# Fitting a nanobody to a charged helical surface

How does a binder get a grip on a surface crowded with charge? This site, on a DUF2344 domain-containing protein from Chloroflexota, mixes arginines and acidic residues with leucines and alanines. A nanobody must cover the nonpolar parts while finding partners for any charges it takes out of water.

Target: MPSAVLCLWHPTHLRRPAPRQPRRNLEVPRSENPEAQGRSQSGGRGVRLRLTFAKQGALRYTGHLDVQRIWERTVRRAGLPLAYTHGFRPRPKIQLASALPLGFASRAEIVDVWLEEDLSPDEALRARLQENAPPGLEILRLERVDDRAPALQNQLRAAEYEVTLLDAPPEPELDRRVRAVLEAGSLPRTRRGKTYDLRPLIESLRLLPPDAQGRPRLAMRLAAREGATGRPDEVLAALSIPLHAARVERVGLIFEPQINTEEHG

Starting nanobody: QVQLQESGGGLVQSGGSLRLSCAASRNNGDIYITGWYRQAPGNQRELVASISNKGTILYVDSVKGRFTISRDIAENTVYLQMNSLNPEDTAVYYCKGSIYTSDEYEDYWGKGTQVTVSS

Backbone model:
Amino acid sequence: MPSAVLCLWHPTHLRRPAPRQPRRNLEVPRSENPEAQGRSQSGGRGVRLRLTFAKQGALRYTGHLDVQRIWERTVRRAGLPLAYTHGFRPRPKIQLASALPLGFASRAEIVDVWLEEDLSPDEALRARLQENAPPGLEILRLERVDDRAPALQNQLRAAEYEVTLLDAPPEPELDRRVRAVLEAGSLPRTRRGKTYDLRPLIESLRLLPPDAQGRPRLAMRLAAREGATGRPDEVLAALSIPLHAARVERVGLIFEPQINTEEHG
Amino acid sequence: QVQLQESGGGLVQSGGSLRLSCAASRNNGDIYITGWYRQAPGNQRELVASISNKGTILYVDSVKGRFTISRDIAENTVYLQMNSLNPEDTAVYYCKGSIYTSDEYEDYWGKGTQVTVSS
């Protein structure tokens, strides 16, 4: 259904540089963990909302800082009272769980947004946000989260991907390569002058049934902790598959098991 | 520039009803979202309800089922029907219009209208 939301995200306006706005795209509400000061848990009117969203189509070519700006604009365009941090440079209280590499699609992105008003996470709120989101961003789920819950980034343990191979070796050869990666004792890689071992970062790797067009597919689960993050393009390189010959979709984020808030909440 | 004028406030007994109106005194812009807010003495201004130009409607939980927001596009007026009022609804009610021009939001506020609910 075409909507005014699409008109508000006219391509020339969406990519147009903002004139002299002191927008701080530097960092999301991510790192500095301002929770200790901006909390209005239970006793206040605010709400911490967690949204699961898809990032698809042309939106795949927007970077992590762009996605943060998109969410700030989407919430503000929806007429919602977005909370900001206190201090010298107030920043929108928006936390993405993980950066998505440029060019990847996803159906499992997660973002926390703090609002200054307590709004129920219902279909009306989803629709208001959705009508203000750019094409390619689809809000799949909306839920309330305890304001005192840990920052999303600090809880992330692993990420799951499905990969479609656009120009793959024959299946017997692909199967041999997958097996060789899994059976390797180590997989030394060099990235930006640093050597590391990819193998322990691969939690699982397997062939999936082909897609409807007969193209081979892979499933990967890769570590996604600070200092220990597996990258799908490095796994593909270990399979001798160039990234441009693959379509990568993130399909899951796995969080700290001790509290299991994402699966149980 | 857009100016917003609230009307319809007043004194009412608990259980009563009031209808607030928010009219633009100059209809020169595209108001994208119109919202009703309220501020009781000693409190921060809080959202009550809003309606977008596409017709999506939001209410805060404390007014759901009692308040209804609506829009008359021809008159460029937004209404807030307030039923089953109780003393906690006592506040100054403000209309806010949000206009999107040149890739920027601009918010305009009315001057407010007092609603007082007696027991």
């Amino acid at each position: 259904m075409p909507s005014a939301v699409l008109c508000l995200w006219h391509p020339t306006h969406l990519r147009r540089p903002a004139p002299r706005q002191p927008r701080r795209n530097l960092e999301v509400p991510r790192s500095e963990n301002p929770e200790a000061q901006g909390r209005s848990q239970s006793g206040g009117r605010g709400v911490r909302l967690r949204l699961t969203f898809a990032k698809q189509g042309a939106l795949r070519y927007t970077g992590h800082l762009d996605v943060q700006r998109i969410w700030e604009r989407t919430v503000r365009r929806a007429g919602l009272p977005l909370a900001y941090t206190h201090g010298f440079r107030p920043r929108p209280k928006i936390q993405l769980a993980s950066a998505l590499p440029l060019g990847f699609a996803s159906r499992a992105e997660i973002v926390d947004v703090w609002l200054e008003e307590d709004l129920s996470p219902d279909e009306a709120l989803r629709a208001r946000l959705q009508e203000n989101a750019p094409p390619g961003l689809e809000i799949l789920r909306l839920e309330r989260v305890d304001d005192r819950a840990p920052a999303l980034q600090n809880q992330l343990r692993a990420a799951e991907y499905e990969v479609t191979l656009l120009d793959a070796p024959p299946e017997p050869e692909l199967d041999r390569r997958v097996r060789a990666v899994l059976e390797a004792g180590s997989l030394p890689r060099t990235r930006r002058g640093k050597t590391y071992d990819l193998r322990p970062l691969i939690e699982s790797l397997r062939l999936l049934p082909p897609d409807a067009q007969g193209r081979p597919r892979l499933a990967m689960r890769l570590a996604a902790r600070e200092g220990a993050t597996g990258r799908p393009d490095e796994v593909l390189a270990a399979l001798s598959i160039p990234l441009h010959a693959a379509r990568v979709e993130r399909v899951g984020l796995i969080f700290e098991p001790q509290i299991n808030t994402e699966e149980h909440g | 520039q857009v100016q917003l004028q609230e009307s319809g406030g007043g004194l009412v007994q608990s259980g009563g009803s009031l209808r607030l109106s928010c009219a633009a005194s100059r209809n020169n812009g595209d108001i994208y979202i119109t919202g009703w807010y309220r501020q009781a003495p000693g409190n921060q201004r809080e959202l009550v309800a809003s309606i977008s130009n596409k017709g999506t409607i939001l209410y805060v939980d404390s007014v759901k089922g009692r308040f209804t927001i609506s829009r008359d596009i021809a008159e460029n007026t937004v209404y807030l029907q307030m039923n089953s009022l109780n003393p906690e609804d006592t506040a100054v009610y403000y209309c806010k219009g949000s206009i999107y021009t040149s890739d920027e939001y601009e918010d305009y506020w009315g001057k407010g209208t007092q609603v007082t609910v007696s027991s």

All structures and outcomes here are computed predictions, untested by experiment. Numbering runs sequentially along each chain and follows no antibody scheme.

Initially, CDR2 lies against the target helix bearing R128 and E131, while CDR3 reaches target R76 and R77. Each round mutates the best design so far, called the template.

## Round 1: N53L

N53L, in CDR2, is predicted to be harmless, ranking about level with the template. The asparagine has no steady contact, whereas leucine packs against target R77 and forms a backbone hydrogen bond with it. As the pose shifts, contacts appear elsewhere, but binder S50 and T56 lose some hydrogen bonding to target R128. The changes may cancel, and N53 stays.

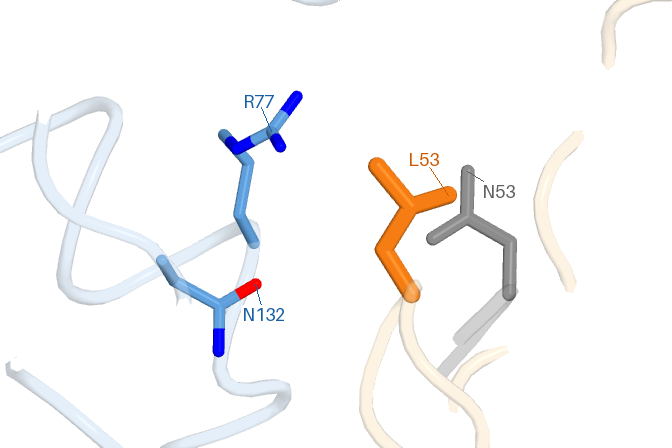
N53L near target R77 and N132, with the old binder overlaid on the new pose, the old side chain gray, the new one orange and target residues blue. Dashes in these pictures mark polar contacts in a single prediction; the text goes by what most predictions agree on, which may be fewer bonds.

## Round 2: S50W/L58W/Y100P/Y105D

S50W/L58W/Y100P/Y105D is a large predicted loss, with no reliable pose. In the template, S50 hydrogen-bonds to target R128, L58 rests on A124, L125 and R128, and both CDR3 tyrosines engage R77. The tryptophans may crowd CDR2 while CDR3 loses aromatic packing, but the blame cannot be divided.

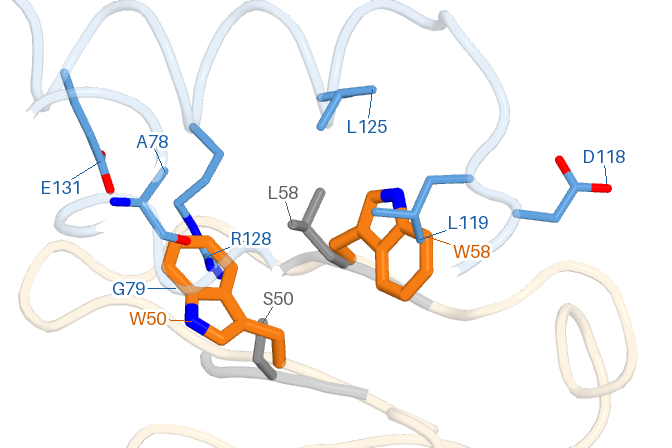
L58W and S50W overlaid on the template's pose, near target L119, L125 and R128.

## Round 3: Y59G

Y59G ranks worse. This CDR2 position only grazes target L119, as either tyrosine or glycine, and the shifted pose even adds contacts with R128 and E131. The contacts do not explain the loss; glycine may loosen the strand that supports binder L58.

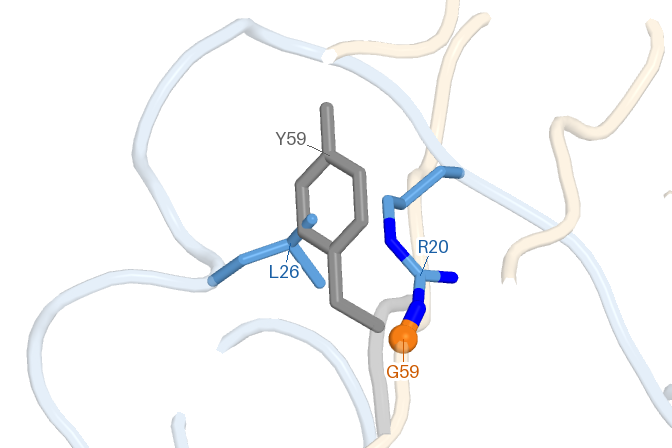
Y59G with target R20 and L26, the old binder overlaid on the new pose.

## Round 4: L58R

L58R is predicted to weaken binding severely, and no dependable pose emerges. The leucine covers target A124 and L125 and lies along R128. Arginine would bring charge to that nonpolar patch, beside another positive side chain, which plausibly explains the loss.

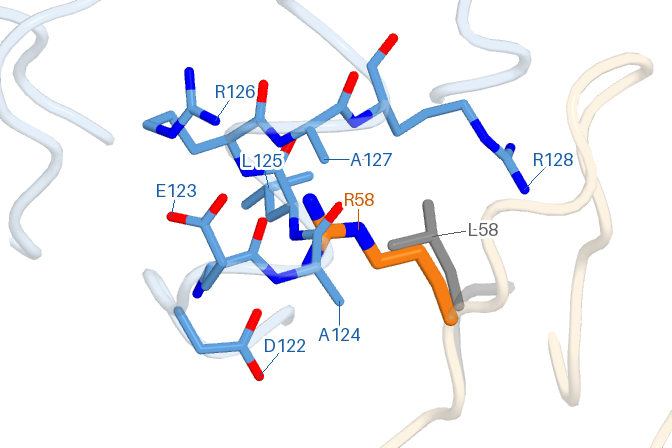
L58R overlaid on the template's pose, beside target A124, L125 and R128.

## Round 5: S50Q

S50Q makes no real difference to the ranking. Like serine, glutamine hydrogen-bonds to target R128, and it reaches the backbone of G79, though the backbone bond to R128 goes. The shifted pose trades contacts around target E131 and adds one to D118. A longer neutral polar group seems tolerable, but the template keeps S50.

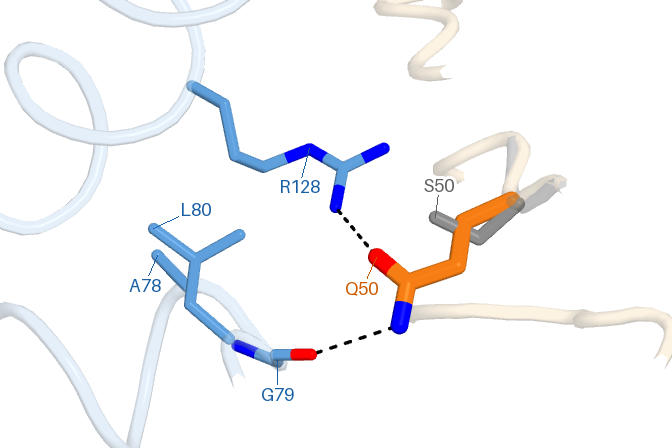
S50Q near target G79 and R128, with the old binder overlaid on the new pose.

## Round 6: Y32R

Y32R, in CDR1, is a predicted gain. The tyrosine only brushes target R77 and N132, while arginine hydrogen-bonds to N132. The pose adjusts, and binder S52 now packs against target R128. These additions apparently outweigh placing a positive charge near R77, and R32 enters the template.

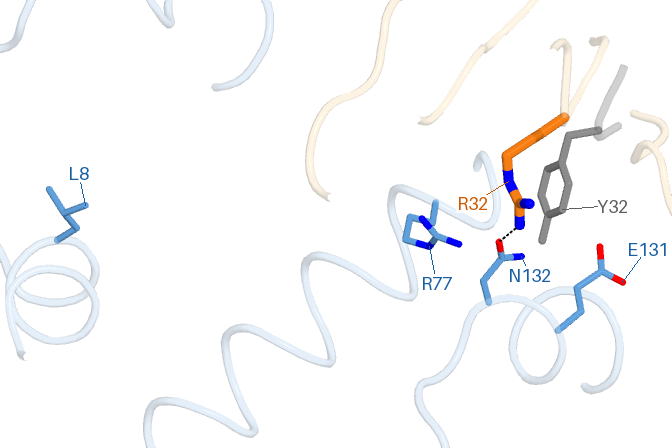
Y32R among target L8, R77, E131 and N132.

## Round 7: L58I/Y100F/E104R/Y105E

L58I/Y100F/E104R/Y105E ranks better, and all four mutations are carried forward. In a shifted pose, I58 keeps the leucine's packing on target L125 and R128, gives up A124, and reaches L80 and L119. F100 lies against target R77 as the tyrosine did. Position 105 exchanges packing on target R76 for a salt bridge with it, and position 104 has no stable contact before or after.

Isoleucine suits a leucine-lined patch and glutamate suits an arginine-rich helix, but no mutation is tested alone, so the credit belongs to the set.

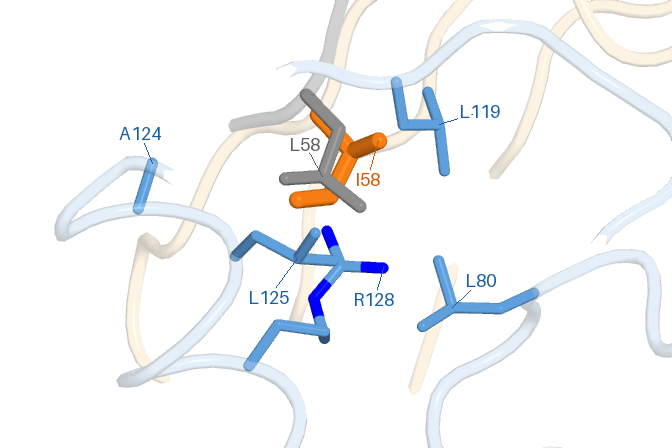
L58I among target L80, L119, A124, L125 and R128.

## Round 8: I33L/S52R/K54R/D103K

I33L/S52R/K54R/D103K is predicted to be very harmful and yields no trustworthy pose. In the template, I33 packs on target A78 and R128, S52 and K54 engage E131, and D103 has no steady partner. Arginines might seem good matches for E131, but S52 also sits against R128, where bulk and positive charge could be costly. This round cannot single out a cause.

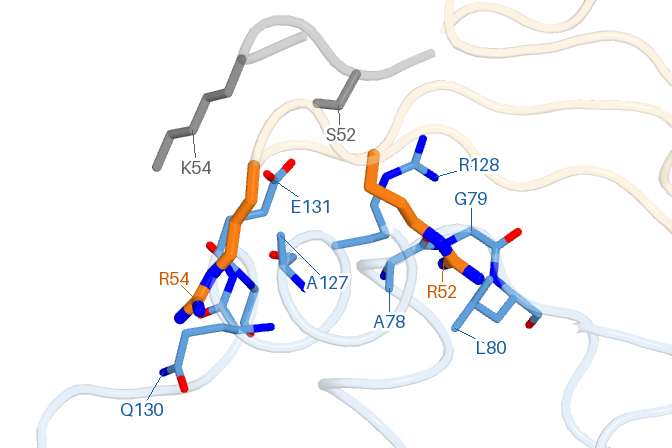
K54R and S52R overlaid on the template's pose, near target R128, E131 and N132.

## Round 9: I51V

I51V ranks far worse, and the nanobody adopts a different pose. This CDR2 isoleucine scarcely meets target R128, and valine only skims A78, G79 and R128. Such light contacts cannot explain so large a loss. Position 51 usually faces into the nanobody, so it may help hold CDR2 in shape.

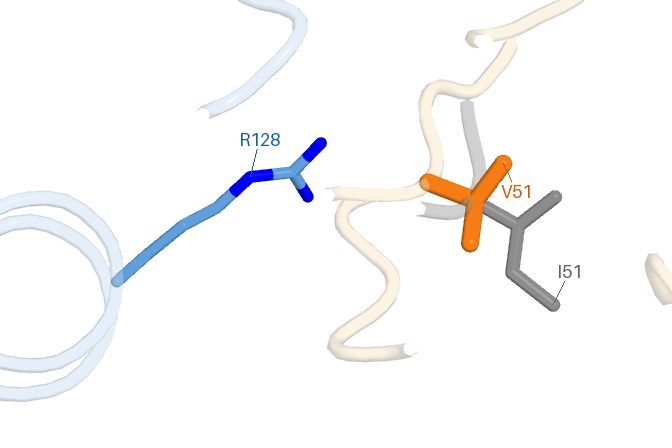
I51V near target R128, with the old binder overlaid on the new pose.

## Round 10: I51W

I51W brings a large predicted loss, with no convincing pose. Again there is only a glancing contact with target R128 to lose. With both a smaller and a larger side chain faring badly, a snug fit inside the nanobody is a reasonable inference.

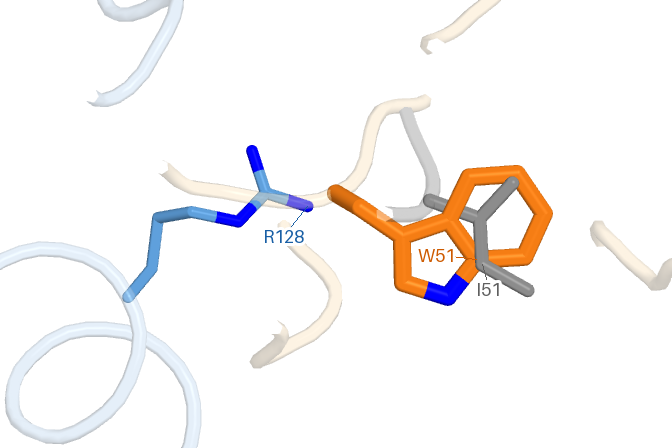
I51W overlaid on the template's pose, near target R128.

## Round 11: I33P/K54Y/T56R/F100M

I33P/K54Y/T56R/F100M is predicted to weaken binding greatly, and its pose is unresolved. Binder T56 packs against target A127, R128 and E131 and hydrogen-bonds to the latter two, a close fit that arginine is unlikely to reproduce. The other mutations replace residues resting on target A78, R128, E131 and R77, and proline also constrains the backbone. Any of them could contribute.

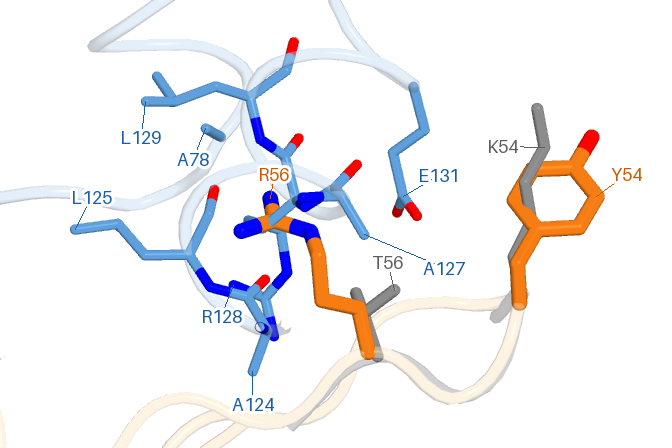
T56R and K54Y overlaid on the template's pose, near target A127, R128 and E131.

## Round 12: I58Y

I58Y falls far below the template in rank. Isoleucine nestles among target L80, L119, L125 and R128, whereas tyrosine ends up against I70 and P134 in a different pose. The original patch probably cannot accommodate a long ring with a polar tip. Together with L58R, this points to a preference for compact aliphatic side chains.

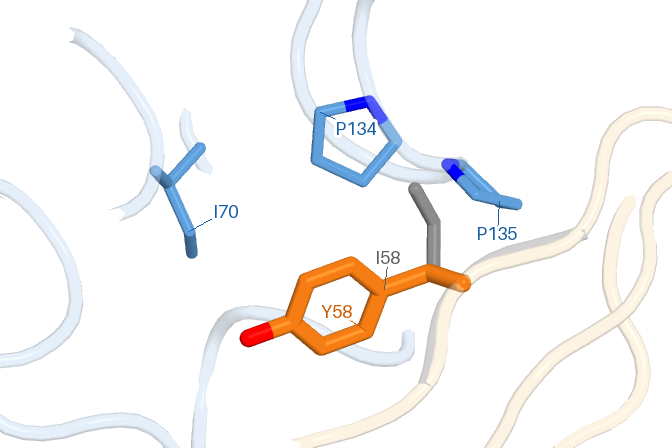
I58Y near target I70, P134 and P135, with the old binder overlaid on the new pose.

## Round 13: I33L

I33L, in CDR1, is predicted to be helpful and joins the template. Isoleucine packs on target A78 and R128, while leucine touches R77, A78, G79 and R128 only lightly. The contacts do not account for the gain, though moving the branch away from the backbone might ease the fit. The result also suggests that round 8's loss involves its other mutations.

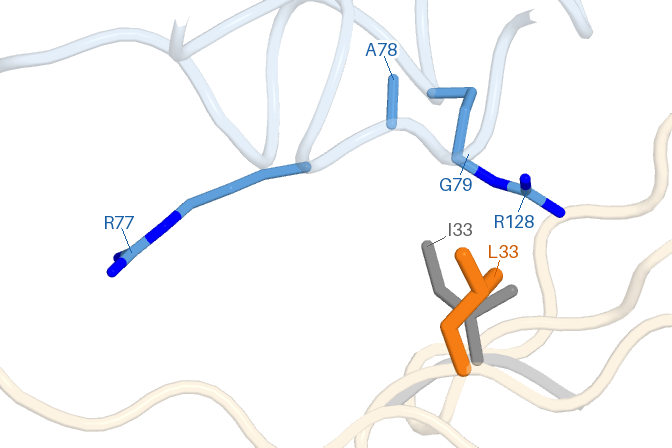
I33L beside target R77, A78, G79 and R128.

## Round 14: L33A/S50T/I58F/F100G

L33A/S50T/I58F/F100G is a heavy predicted loss, and the binder has no well-defined placement. Alanine shortens a side chain near target A78, threonine adds a branch where S50 bonds to R128, and glycine removes the ring lying on R77. Phenylalanine puts another aromatic where I58 meets target L80 and L125. The result agrees with I58Y but does not isolate that position.

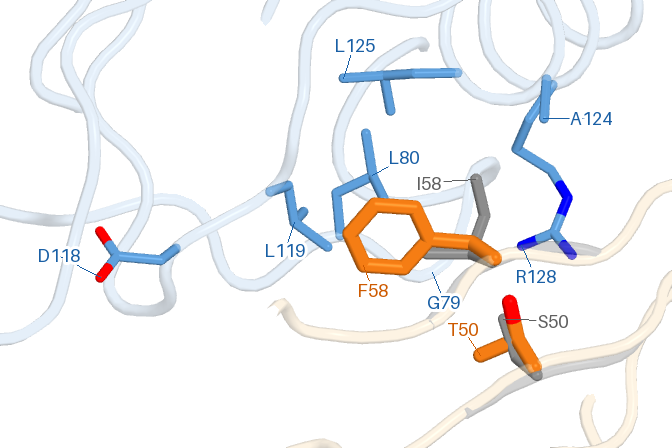
I58F and S50T overlaid on the template's pose, near target L80, L125 and R128.

## What this target wants

The best design is the round 13 template, Y32R/I33L/L58I/Y100F/E104R/Y105E. It ranks far better than the start, and its interface is predicted with confidence.

Final nanobody: QVQLQESGGGLVQSGGSLRLSCAASRNNGDIRLTGWYRQAPGNQRELVASISNKGTIIYVDSVKGRFTISRDIAENTVYLQMNSLNPEDTAVYYCKGSIFTSDREEDYWGKGTQVTVSS

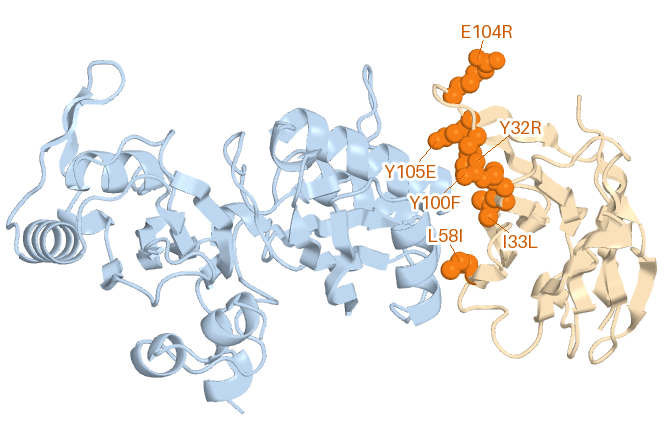
The final complex, with the target pale blue, the binder pale orange and the mutated side chains as orange spheres.

The predictions favor a closely fitted CDR2, with neutral polar side chains at binder positions 50, 52 and 56 hydrogen-bonding to target R128 and E131. Beside them, position 58 does best with isoleucine or leucine against the patch around target L125. In CDR1, arginine is preferred to tyrosine at 32, and leucine to isoleucine at 33.

Complementary charges surround this center. In CDR3, E105 pairs with target R76 and R77, while F100 packs on R77, although their individual benefits remain untested. The unmutated framework residues E46, D61 and K64 form salt bridges with target R45, R144 and D122, respectively.

The predictions argue against arginine or tyrosine at 58 and, less directly, against crowding the small polar residues of CDR2. They also favor keeping I51 and Y59, which hardly touch the target but may support the residues that do.